Side-chain choices for a minibinder against an RNA pseudouridylate synthase

The target is an RNA pseudouridylate synthase from Mycoplasmatota, a type of enzyme that converts uridine in RNA to pseudouridine. The sequence used here may represent a single domain of the protein.

Target sequence: MTATERLKVLYEDNHLIVAVKEPDVLSQGDASGDVDMTTIIKEYIKEKYHKPGGVYLGLVSRLDRRVGGLMVFARTSKAAARFSRAIRDREFRKDYLAIVAGETNASGELTDYLVKTRKQGRMVATAAESADETARLATLKYRKIKTFRYDGKIFSVLLVNLVTGRYNQIRAQLALAGHPIVGDFKYGYRGNNYDDRLGLFCCRLAFRHPTTNALLDIRRLPSGWLWGNMEDDQIEFE

Starting binder, 69 residues long: SFLEQVKQAKRDLNQVAFSVVKRIREIRRKYGGYFHPERERLFKIIRHALKGFDALNAAIRELEALEAQ

Folding the sequences together gives this model.
Amino acid sequence: MTATERLKVLYEDNHLIVAVKEPDVLSQGDASGDVDMTTIIKEYIKEKYHKPGGVYLGLVSRLDRRVGGLMVFARTSKAAARFSRAIRDREFRKDYLAIVAGETNASGELTDYLVKTRKQGRMVATAAESADETARLATLKYRKIKTFRYDGKIFSVLLVNLVTGRYNQIRAQLALAGHPIVGDFKYGYRGNNYDDRLGLFCCRLAFRHPTTNALLDIRRLPSGWLWGNMEDDQIEFE
Amino acid sequence: SFLEQVKQAKRDLNQVAFSVVKRIREIRRKYGGYFHPERERLFKIIRHALKGFDALNAAIRELEALEAQ
């Protein structure tokens, strides 16, 4: 079964497509030549609509390679421009579910200045030491959905709302707060992750349709592994 | 130029916002994540700073469009 045949599409029309990125799929192709969502979706569109030429597809936002969840893609340049404006005007909502080490507060707001640095050949986001032009203000809010014990350790499941969207932001900020995401060894998670997985999933996108202005509020919960059956948690989105 | 003046205002706001974030981190280190009146006021300042960045970025986009004509 090809990557295109496995693609999960949650919403589709002439202007946009919302699909699920699996972990270890790139958002966009790079020099590695590894599988990426942009290529998968272009092939899906080409086959489904029998397009003889090239297919336009605008990348609206990225998920890290290891992060699964919802992504929206623009099928026209006009829709892409509308999405860019909505993001700038903070009219594009993204929520994530995170499994973190330890017990967090019931809710919180994290604000840091982050800078991209190279450590041992890898790009990481770290707390900035100065306010030069490479440092970026990063803000997120969270609410704890539950705490659970597994393998003699305590974990928290957080619903995270991004206010800003910086490189590796959620991963860096939760680690700086003392609650690294399960499986996030780059950001200081230590211990067993019980599979080759990262406990971060983009579970909700909410935005205005680029041409009709109708509200689209698209949601998907992760399952299996440490997520379990999250339908039982009756998560309330804001 | 107007463009450079607005970019300088953005850098100045960035310096202020950075100092506020530093203070928030000091409070978090000392009092943890529990309620602290100063920290809550500082969060409000950061929310205003985000709006300020948005306004300055919008002005920069308009000035860049004007210079491209």

The site is made mostly of strands and their neighboring loops. The target's Glu109 through Tyr113 form one stretch of strand, Leu137 lies on another, and a loop carries Ala128 through Ala131. Its Arg88, Arg90 and Asn105 also lie within reach. The binder faces this surface with two helices and the loop that joins them. Every structure and binding outcome described here comes from computational prediction, and none has been measured. Each mutant is made from the baseline, meaning the best design up to that point, and is compared with it.

Swapping in L50Q is predicted to leave the design a far weaker binder of the target. Leu50, on the binder's second helix, rests against the target's Leu137, whereas glutamine gives up that contact and lies against the target's Arg90. The likely cost is the loss of a hydrophobic pairing, which a polar amide cannot replace. Leu50 stays.

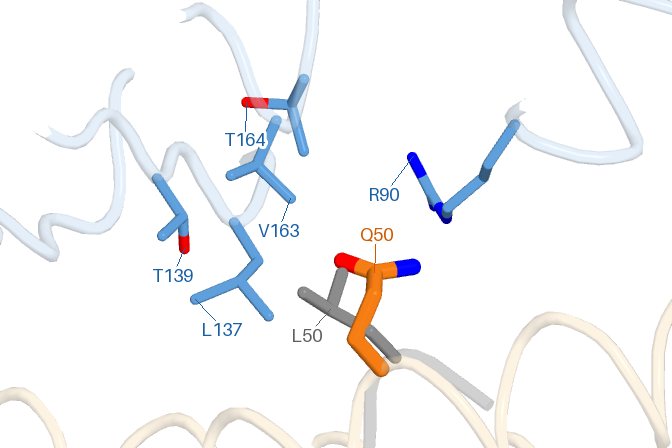
L50Q is shown with the old side chain in gray, the new one in orange, and target residues Arg90, Leu137, Thr139, Val163 and Thr164 in blue. In every panel, a dashed line is a polar contact in that particular model; the text follows the consensus of the predictions, so the two can differ.

The predicted affinity conferred by F18W about equals that of the baseline. Phe18, on the binder's first helix, spans the target's Tyr113 and the loop from Ala128 to Ala131, and tryptophan reaches the same residues. There appears to be room for a larger aromatic ring, but the extra bulk finds no new partner. The baseline keeps phenylalanine.

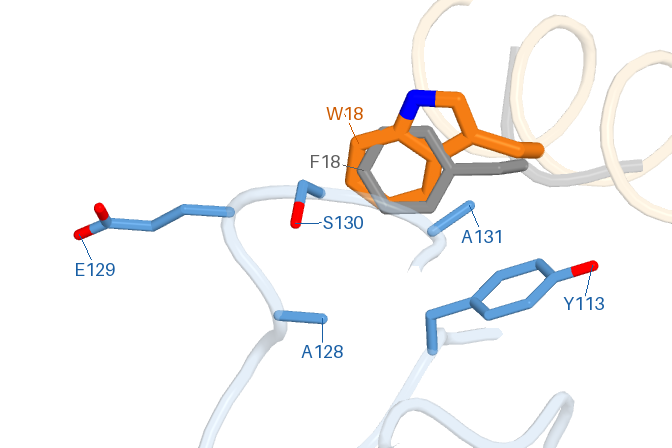
F18W is shown with the target's Tyr113 and Ala128 through Ala131.

Per the model, binding after F18L moves downward from the baseline. Leucine still meets the target's Tyr113, Ser130 and Ala131 but no longer reaches Ala128 or Glu129. Elsewhere, the binder's Asn14 loses its backbone-mediated hydrogen bonds with Tyr113 and Ala131, and its Arg28 loses a salt bridge to the target's Asp112. A new hydrogen bond from the binder's Lys22 to the backbone of Glu129 evidently does not compensate. A broad ring may help seat the whole first helix, and Phe18 is retained.

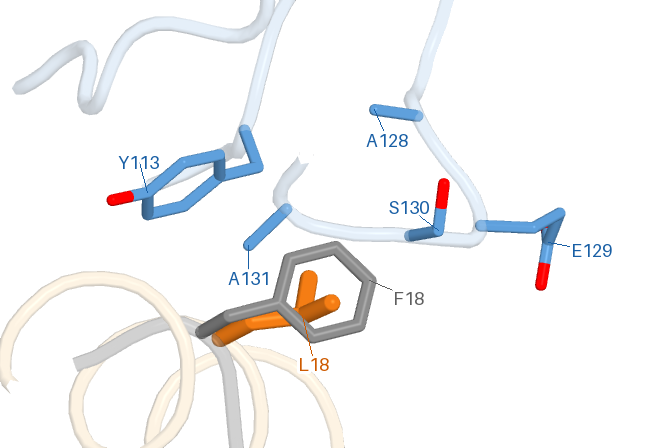
F18L is shown beside Tyr113 and the Ala128 to Ala131 loop of the target.

With V21K in the binder, the computed verdict on binding is much worse. Val21 sits on the first helix against the target's Thr111, Asp112 and Tyr113, and with lysine there the model finds no reliable placement for the binder. No new contacts can therefore be read, but a long, charged side chain probably fits poorly where the helix runs so close to the strand. The mutation is dropped.

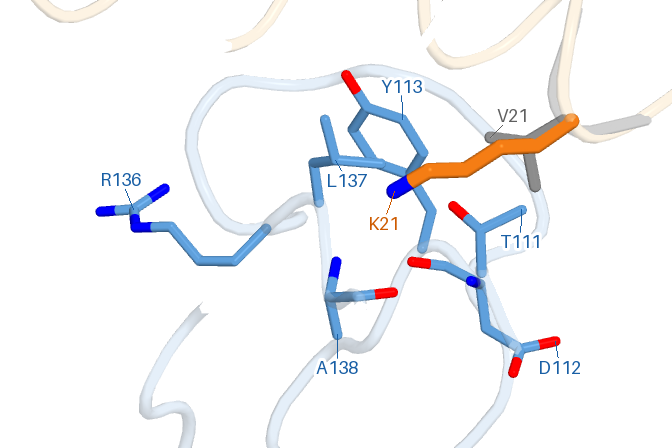
The V21K mutant is laid onto the baseline's pose, near target residues Thr111 to Tyr113 and Arg136 to Ala138.

Introducing R28K is expected to leave the design about as good a binder as before. Arg28, on the binder's first helix, forms a salt bridge with the target's Asp112, while lysine only grazes the target's Ala177. This suggests that the specific pairing contributes little, although the mutant keeps a positive charge and so does not test whether charge matters. Arg28 remains.

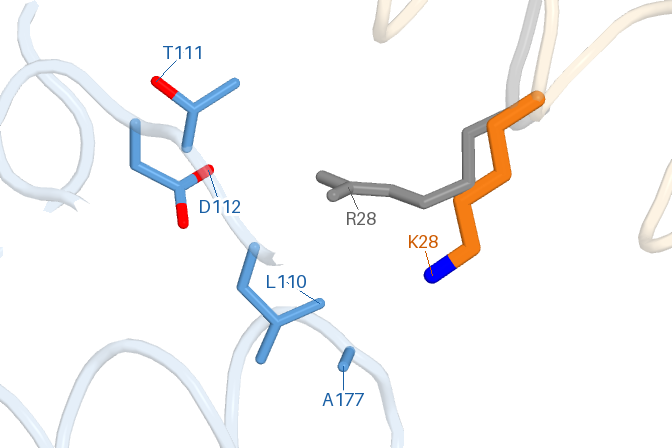
R28K is shown with the target's Leu110, Thr111, Asp112 and Ala177.

The modelled affinity with V21M trails that of the baseline by a wide margin. In place of valine's fit against the target's Thr111 to Tyr113, there is no bound arrangement that can be trusted. Methionine is uncharged and hydrophobic, so charge alone cannot account for both this result and the lysine one. Side-chain length is the more plausible common cause, and Val21 stays.

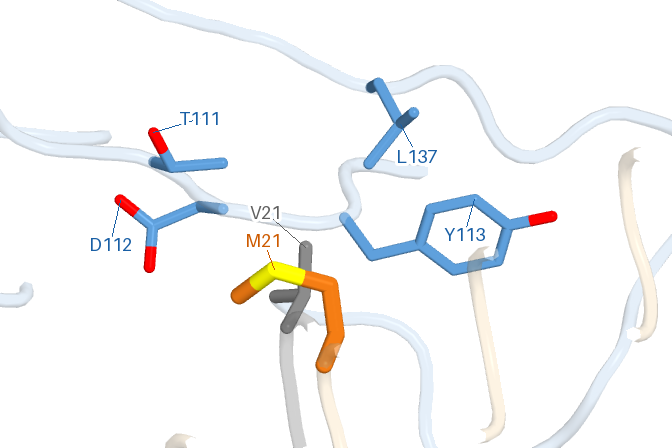
V21M is shown with target residues Thr111, Asp112, Tyr113 and Leu137.

After F18T, predicted binding moves sharply downward. The ring that covers the target's Tyr113 and the adjacent loop is gone, and the model cannot dock the mutant with confidence. Threonine is smaller and more polar than leucine, and its larger penalty fits the idea that this position needs a wide nonpolar surface. The baseline is unchanged.

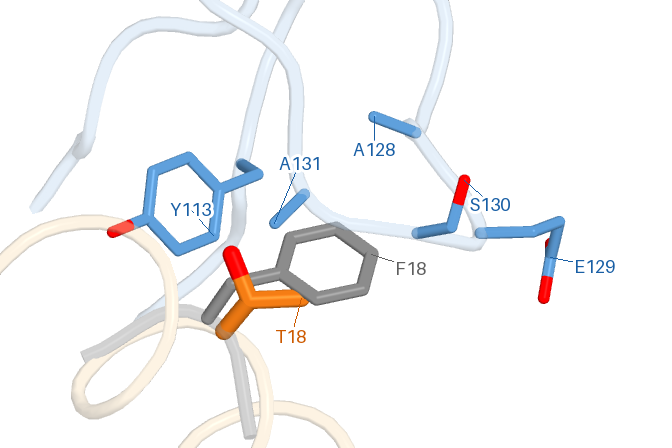
F18T is shown with target residues Tyr113, Ala128, Glu129, Ser130 and Ala131.

For Y34G, the verdict is improved predicted binding. Position 34 is in the binder's connecting loop, and tyrosine and glycine alike make only glancing contact with the target's Asn105, so the contacts do not explain the gain. Glycine may let the loop adopt a more favorable backbone shape, but that is conjecture. Y34G is carried forward in the new baseline.

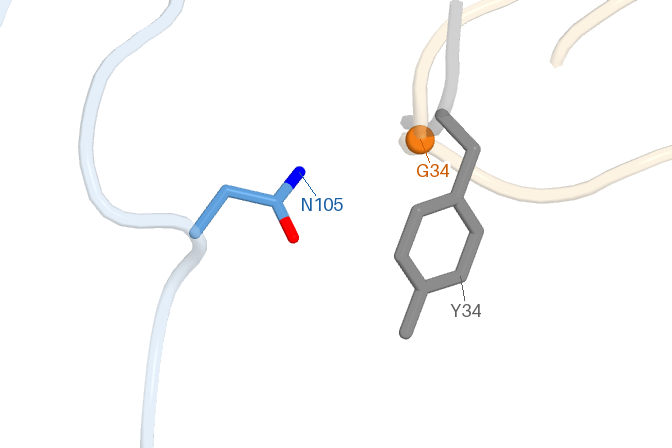
Y34G is shown beside the target's Asn105.

Swapping in Q15R leaves the design, by prediction, about as good a binder as the new baseline. Gln15, on the binder's first helix, only brushes the target's Ala131, and arginine does the same. The position seems too peripheral for the added length and charge to matter, and glutamine is kept.

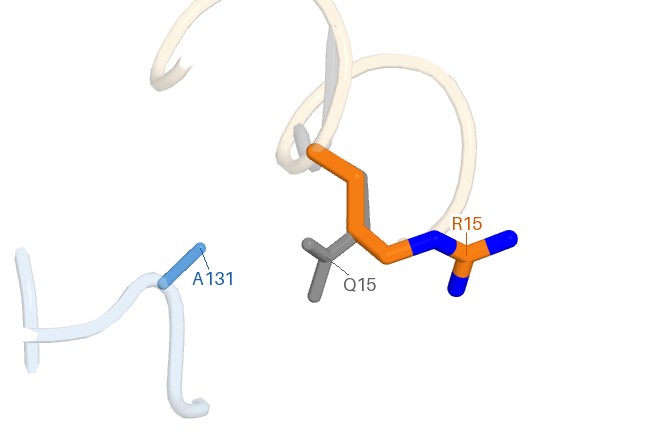
Q15R is shown beside the target's Ala131.

The affinity computed for A17W falls far below that of the baseline. The methyl group of Ala17, on the binder's first helix, lies against the target's Tyr113, while the tryptophan mutant yields no dependable complex. An indole ring probably cannot fit into that space without pushing the helix away. Ala17 stays.

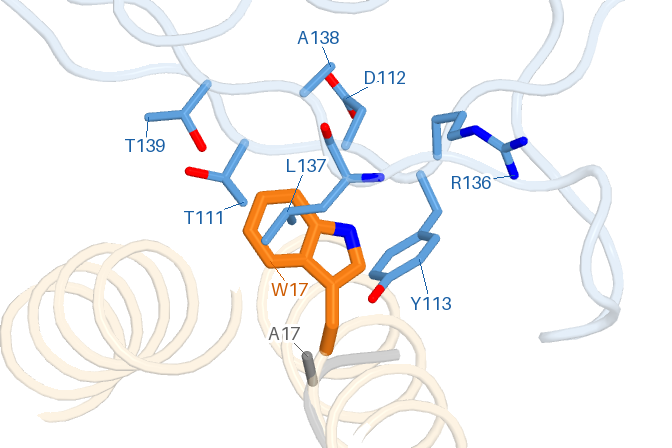
The A17W mutant is laid onto the baseline's pose, near target residues Thr111 to Tyr113 and Arg136 to Thr139.

Per the model, V21A moves binding neither appreciably up nor down. Alanine keeps valine's contact with the target's Tyr113 and gives up those with Thr111 and Asp112. Taken with the lysine and methionine mutants, this suggests that staying compact matters more at position 21 than making every available contact. The baseline retains valine.

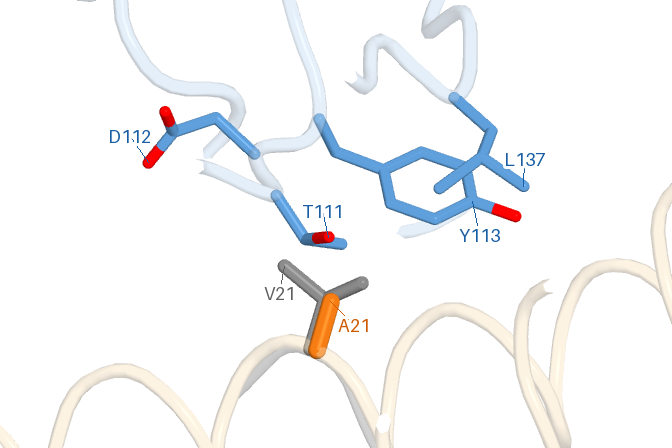
V21A is shown with the target's Thr111, Asp112, Tyr113 and Leu137.

With F43Q in the binder, the modelled verdict is better binding. Phe43, on the second helix, leans on the target's Glu109 and Thr111. Glutamine stays against Glu109 and adds hydrogen bonds to that residue's backbone and to Thr111. This part of the strand offers polar groups that an amide can pair with and a phenyl ring cannot, which probably explains the gain. F43Q joins Y34G in the baseline.

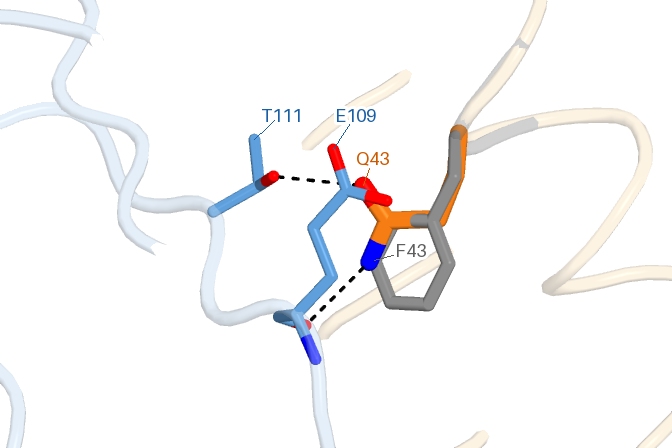
F43Q is shown with the target's Glu109 and Thr111.

Introducing A17K is expected to make the design a much weaker binder. Lysine touches the target's Tyr113, as alanine does, and also reaches its Leu137. Meanwhile the binder's Leu50 and Phe53 both lose contact with Leu137, Leu50 now meets the target's Arg90, and the binder's Asn14 loses its backbone hydrogen bond to Tyr113. As with tryptophan, the side chain seems too large, here disturbing contacts on both helices. Alanine is kept.

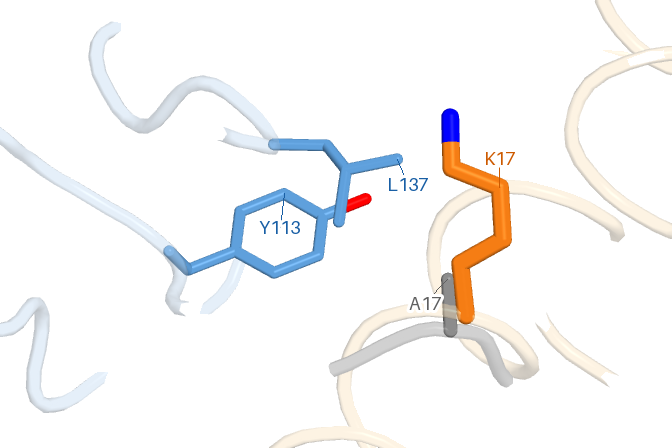
A17K is shown with the target's Tyr113 and Leu137.

The predicted affinity with I24L roughly matches that of the baseline. In the current design, Ile24 on the binder's first helix only skims the target's Thr111, and leucine settles against it more fully. The closer contact brings no clear benefit, so either hydrophobic isomer appears to serve. Ile24 remains.

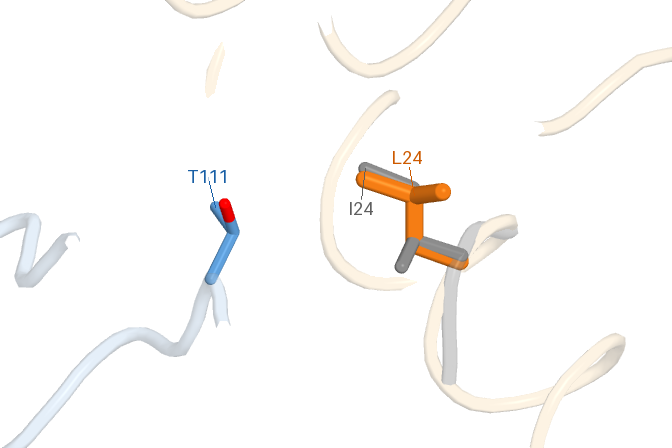
I24L is shown beside the target's Thr111.

After F53I, computed binding moves upward from the baseline. Phe53, on the binder's second helix, presses against the target's Leu137, whereas isoleucine makes only light contact with Leu137 and Tyr113. The binder's Leu50 gains a contact with the target's Arg90, and its Asn14 loses the hydrogen bond to the backbone of the target's Ala131. These changes do not clearly explain the improvement, though a smaller side chain may let the helix settle better. F53I is carried forward.

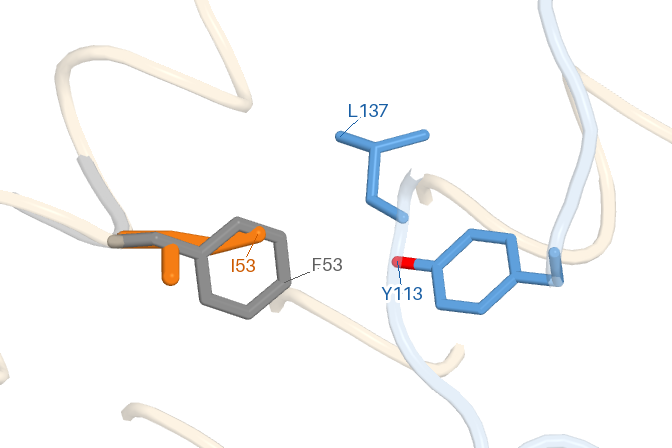
F53I is shown with target residues Tyr113 and Leu137.

The best design overall is Y34G+F43Q+F53I. It is predicted to bind far better than the starting design, and its interface is modelled with confidence.

Final binder sequence: SFLEQVKQAKRDLNQVAFSVVKRIREIRRKYGGGFHPERERLQKIIRHALKGIDALNAAIRELEALEAQ

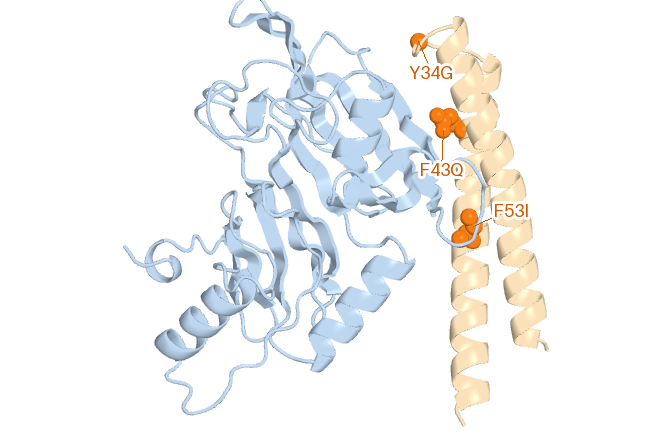
The whole final complex is shown with the target in pale blue, the binder in pale orange, and the side chains changed by Y34G+F43Q+F53I as orange spheres.

The predictions favor a binder whose first helix fits closely around the target's Tyr113. The binder's Asn14 hydrogen bonds to that residue, while positions 17, 18 and 21 lie against it. Position 17 does best with alanine among the residues tried, and position 21 with compact valine or alanine. Position 18 calls for an aromatic ring, phenylalanine or tryptophan, broad enough to reach across the target's Ala128 to Ala131 loop. Binder positions 15, 24 and 28 each tolerate the one alternative tried.

On the second helix, the predictions favor glutamine at 43 to hydrogen bond with the target's Glu109 and Thr111, leucine at 50 to cover its Leu137, and isoleucine over phenylalanine at 53. Glycine is preferred to tyrosine at loop position 34. In the final model, the binder's Arg11, Arg47 and Asp54 also form salt bridges with the target's Glu133, Glu109 and Arg90, respectively, though no mutant tests their worth. The choices to avoid, as the model sees them, are long or bulky side chains at 17 and 21, smaller nonaromatic ones at 18, and a polar residue such as glutamine at 50.